User: The target is a DUF4359 domain-containing protein from Bacteroidota.

Target sequence: MKNFFTLILLIGMGLPVWAQNQSSISYKANDSVMVTAILRHLQENPVDSIQARVMKQQFYQKLNKSHARILSWNVVMGIGQIITLRFKPEYTREVNQVFESGAWGGFKTEFYPSYDFLPIYPVMLEKEKKLNK

Starting binder: SVAALFAQGNPSLIAALVQMLKTGEFSKQFGYKVESKELPSDDPDKVITEYKILNKDGNVVVILIVTFDKKENEYKVTIFLNDDDDD

No binder here has been made or tested; structures and outcomes alike are computed.

Characterise the effect of the binder edits Q8H+A15R+F80M.

Model: Neutral: predicted binding is about the same, so the starting design remains the incumbent. In helix 2, R15 adds hydrogen bonds to the target backbone at K28, A29 and D31, while M80 in strand 4 reaches target W18 and A19. Loop residue H8 loses the hydrogen bond to target Y115, possibly cancelling those gains.

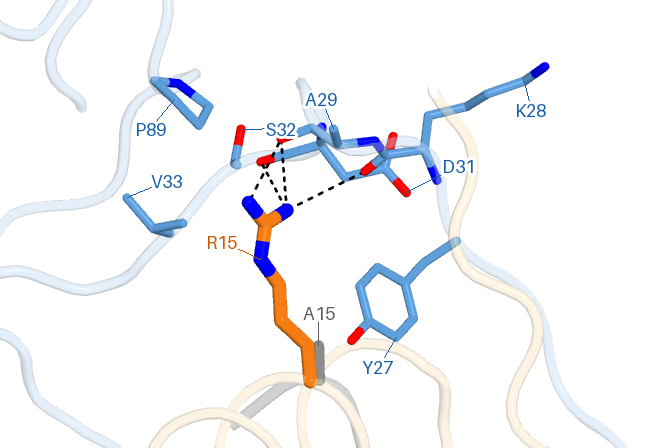
A15R near target Y27, K28, A29 and D31, with the old side chain overlaid in gray, the new in orange and target residues in blue. In every panel, a dashed line is a polar contact in that particular model; the description keeps to bonds found in a majority of the models.

User: What consequence does L13Y+V61A+D83P have?

Model: Predicted binding strengthens, making this the incumbent. Y13 in helix 2 meets target P113, S114 and Y115 as leucine does, but with a broader aromatic surface. A61 grazes target W18, and loop residue P83 settles against target V17 and W18. No single edit can be credited.

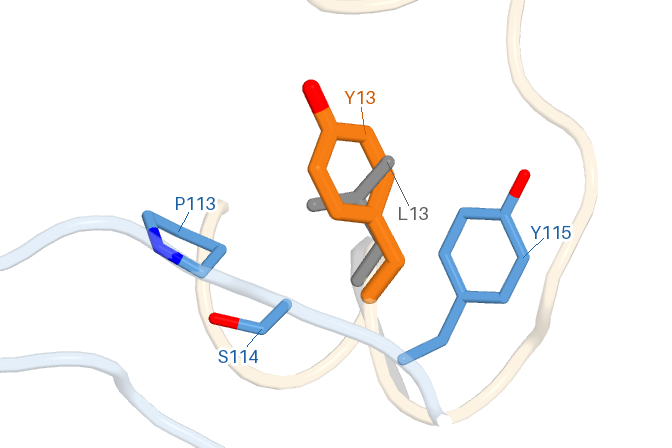
L13Y beside target P113, S114 and Y115.

User: Is K28R+Q29Y+I63V worth it?

Model: Probably not; binding is predicted to fall sharply. In the incumbent's helix 3, K28 forms a salt bridge with target E100 and Q29 hydrogen-bonds to the target's F111 backbone, while I63 in strand 3 touches target W18. The new design cannot be placed reliably, leaving the cause unclear.

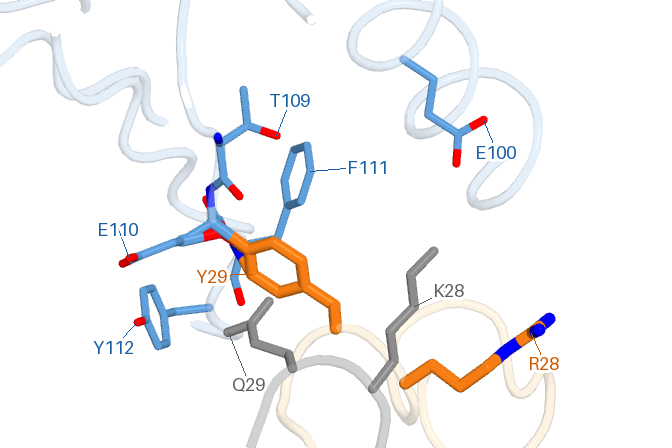
Q29Y+K28R with target E100, F111 and Y112.

User: Does G9L+Q29I+L81K bind more tightly or more loosely than the incumbent?

Model: Neither; it is predicted to bind about as well, and is set aside. L9 reaches target S23, and I29 trades the hydrogen bond to target F111 for nonpolar contact. K81 keeps the backbone pairing with target N21, which needs no particular side chain.

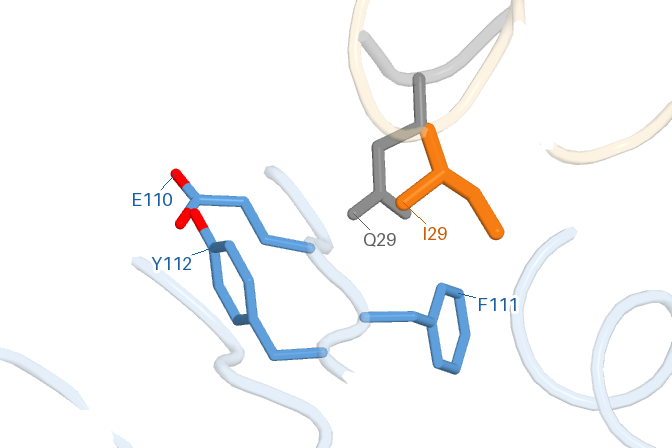
Q29I beside target E110, F111 and Y112.

User: Does Q8L+K76Q+F80S undermine what the incumbent does well?

Model: No, it keeps pace in the predictions, and the incumbent stays. L8 touches target Y115 without the hydrogen bond, and position 76 remains marginal. S80 gives up target A19 but hydrogen-bonds to target Q22, perhaps compensating for the missing ring.

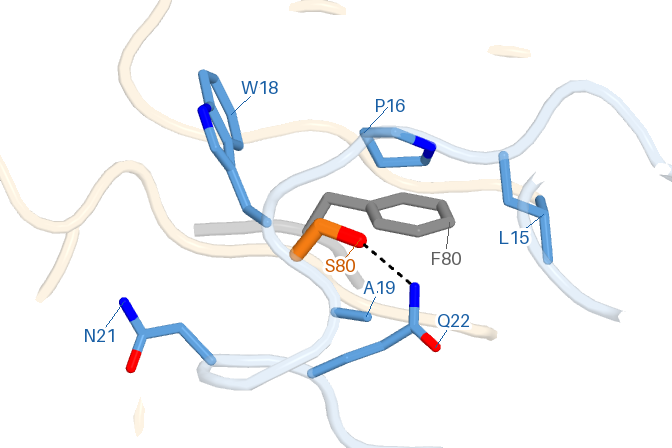
F80S among target W18, A19 and Q22.

User: Characterise the effect of P11G+A16E+E74Q+Y75N.

Model: Very unfavourable: predicted binding suffers badly, with no dependable bound arrangement. The incumbent's P11 and E74 touch target I25 and K28. E16 would push a charge against nonpolar target V33 and P113, and N75 removes a ring lying against target Y27 and A29. Either could plausibly hurt.

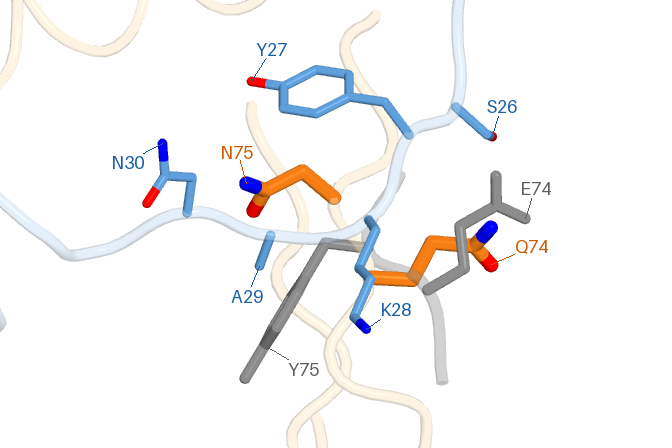
Y75N+E74Q by target Y27, K28 and A29.

User: What does S12P+L17P+E74I+T78E do to binding?

Model: Predicted binding becomes much weaker, and the binder's position is uncertain. In the incumbent, S12 and T78 hydrogen-bond to target M34 and S24, while L17 and E74 touch target P113 and K28. Proline lacks a backbone NH, so P17 especially may disrupt helix 2.

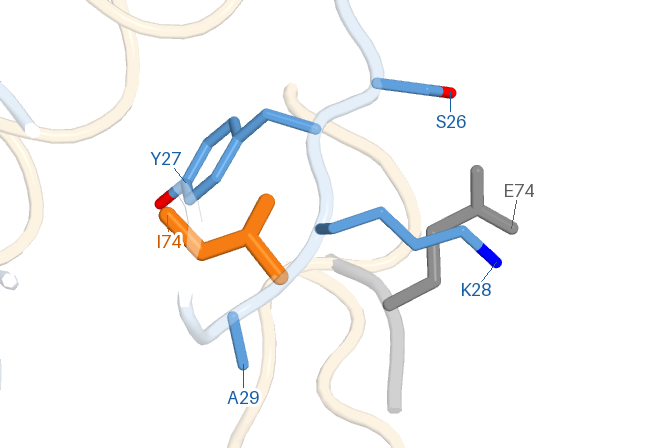
E74I overlaid on the earlier pose, near target S26, Y27 and K28.

User: I'm thinking about A16V+V62W+V77M+T78H. Worth it?

Model: Probably not; a large loss is predicted, without a credible docking. The incumbent's A16 fits against target V33 and P113, V62 skims target W18, and V77 and T78 line the target strand from S24 to Y27. Every replacement is bigger, so crowding is a reasonable guess.

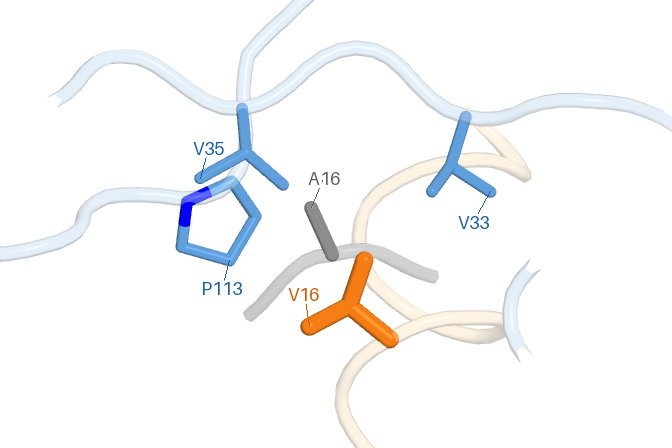
A16V facing target V33, V35 and P113.

User: Is binding tighter or looser with T23S?

Model: Neither, by prediction, so the incumbent stays. T23 in helix 2 only brushes target R93, and serine makes no lasting contact, suggesting that the methyl group contributes little here.

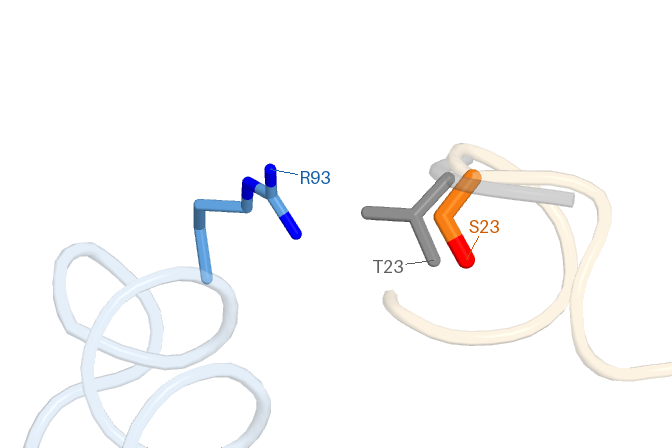
T23S near target R93.

User: Does Q19A undermine the incumbent?

Model: No, it builds on it with a large predicted gain and becomes the incumbent. A19 in helix 2 still touches target P89 and T92, though glutamine's hydrogen bond to the P89 backbone disappears, as does binder P83's contact with target W18. Those losses do not explain the gain. Alanine may fit more easily, avoid burying a polar amide and stabilise the helix.

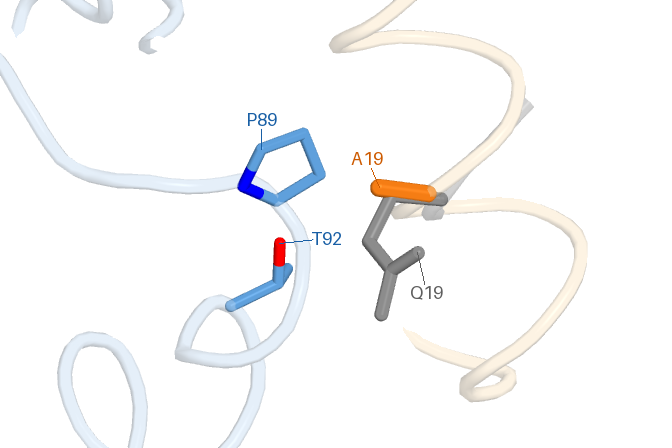
Q19A beside target P89 and T92.

User: Characterise the effect of G9V+P11L+N82F.

Model: Very unfavourable: modelled binding drops steeply. V9 rests on target I25 and L11 extends to target Y27, but F82 loses asparagine's contact with target W18, which binder V60 and I63 also leave. Uncovering that tryptophan, or altering the start of helix 2, may outweigh the additions.

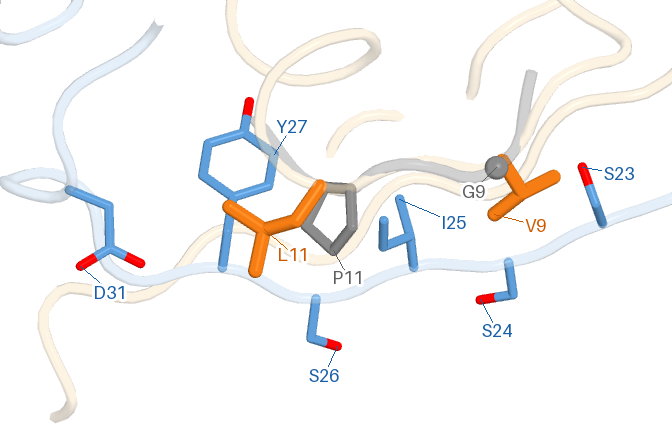
P11L+G9V along target S23, I25 and Y27.

User: What consequence does Q29I+F30Y+L54F+V60L have?

Model: Predicted binding becomes stronger, and this design takes over. I29 lies against target N96 and F111, while Y30, with its added hydroxyl, supplies the hydrogen bond to the F111 backbone previously made by Q29. L60 stays on target W18, F54 makes no stable contact, and binder Q8 leaves target Y115. Since Q29I also appears in a neutral design, its pairing with Y30 may matter.

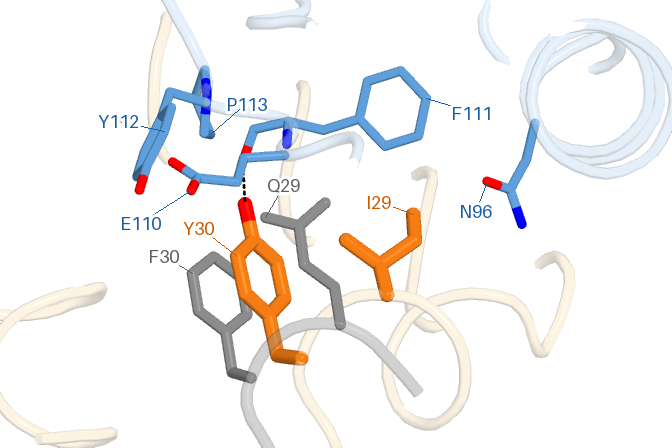
Q29I+F30Y with target N96, F111 and Y112.

User: Would A19L+V62A+Y75G+N82P be worthwhile?

Model: Probably not; predicted binding falls heavily, and no trustworthy complex emerges. L19 restores bulk beside target P89, while G75 removes the ring from target Y27 and A29 and may loosen strand 4. The other edits alter residues next to target W18, so blame cannot be assigned.

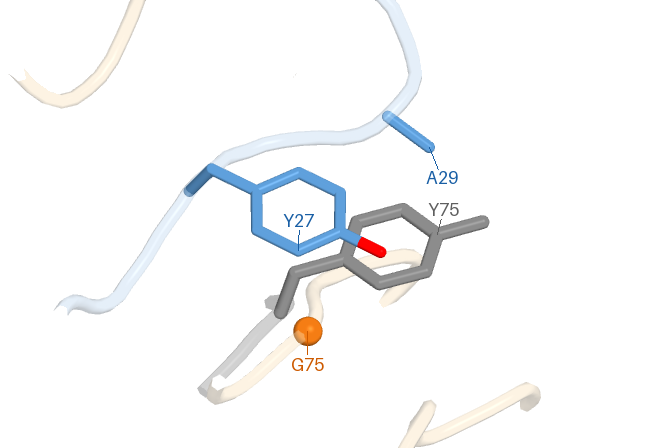
Y75G beside target Y27 and A29.

User: Does Y13Q+E25D+I29F bind more tightly or more loosely?

Model: More loosely, according to the prediction. Q13 retains tyrosine's partners and hydrogen-bonds to the target's P113 backbone. In helix 3, D25 keeps the salt bridge to target R93, and F29 additionally reaches target E100 and W104. Binder M20 and F68 lose target V35 and A29, hinting at a shifted fit.

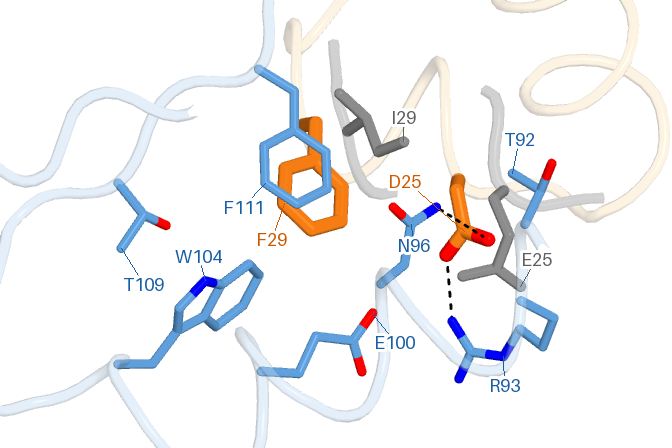
E25D+I29F among target R93, N96, W104 and F111.

User: Does K22A undermine the incumbent's binding?

Model: No, predicted binding keeps pace, and the incumbent is retained. Neither lysine nor alanine at this helix 2 position engages the target consistently.

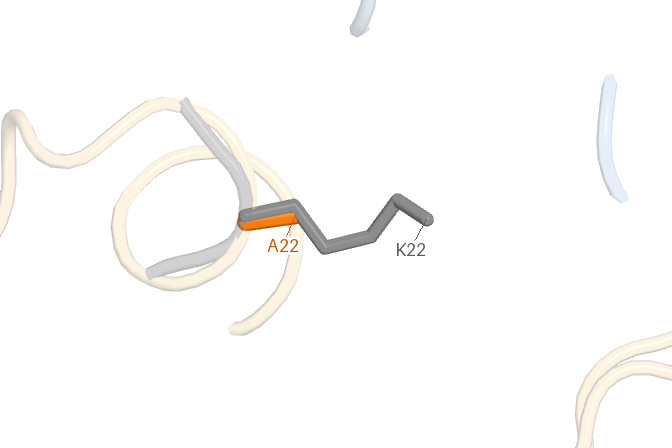
K22A, with no target residue close enough to draw.

User: Characterise the effect of G9P+T23S+E72D.

Model: Favourable: predicted binding improves, giving a new incumbent. P9 sits against target S23 and I25 and may stiffen its loop. Binder S23 keeps contact with target T92 and gains a backbone hydrogen bond to target R93, while D72, like glutamate, only grazes target K28. T23S alone is neutral in an earlier background, which makes P9 a plausible but unproven contributor.

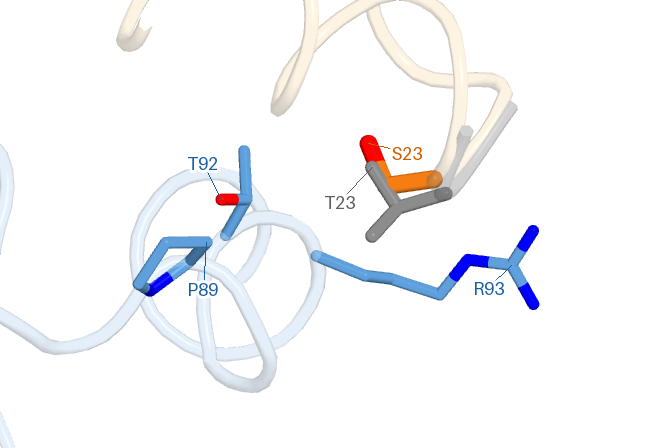
T23S near target P89, T92 and R93.

User: What consequence does S23T+E25D+D72E have?

Model: Predicted binding becomes much weaker, so the incumbent stands. T23 loses the backbone hydrogen bond to target R93, although E72 gains one to target K28. D25 keeps its bonds to target R93 and N96, but binder Y13 and I29 lose target Y115 and N96. Both designs containing E25D do worse, so the shorter acid may pull the binder out of position, though neither isolates it.

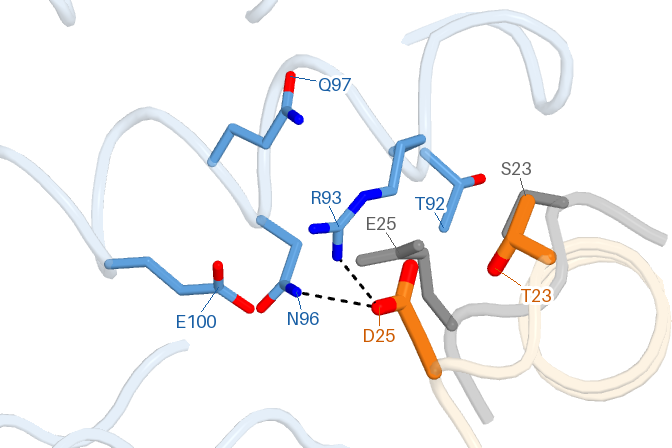
E25D+S23T beside target T92, R93 and N96.

User: Which design is best overall?

Model: The one carrying L13Y+V61A+D83P, Q19A, Q29I+F30Y+L54F+V60L and G9P+T23S+E72D. It is predicted to bind far better than the start, with a confidently modelled interface.

Final sequence: SVAALFAQPNPSYIAALVAMLKSGEFSKIYGYKVESKELPSDDPDKVITEYKIFNKDGNLAVILIVTFDKKDNEYKVTIFLNPDDDD

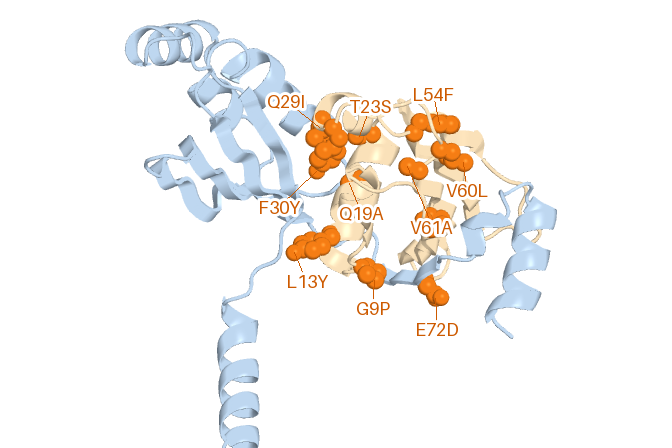
The final complex, with the target pale blue, the binder pale orange and side chains that differ from the start as orange spheres.

User: What does this target want from a binder?

Model: The predictions favour an intact binder strand 4, where N73, Y75, V77, I79 and L81 pair their backbones with the target stretch from N21 to A29. Nonpolar side chains cover the neighbouring surface: binder P9, P11 and I14 on target I25, binder Y75 and V77 on target Y27, and binder L60, I63 and P83 on target W18.

In helix 2, they favour an aromatic Y13 along target P113 to Y115, and small residues at 16 and 19. Alanine at 19 has the clearest support, being the only gain from a lone edit. In helix 3, they favour glutamate at 25 for target R93, isoleucine at 29 against target F111, and tyrosine at 30 to bond with that residue's backbone. Binder positions 8, 22 and 80 appear tolerant.

The predictions disfavour designs with added bulk at 16 or 19, new prolines within helix 2, aspartate at 25, no ring at 75, or several contacts with target W18 lost together, though each warning rests on combined edits. Extra hydrogen bonds alone do not ensure better predicted binding.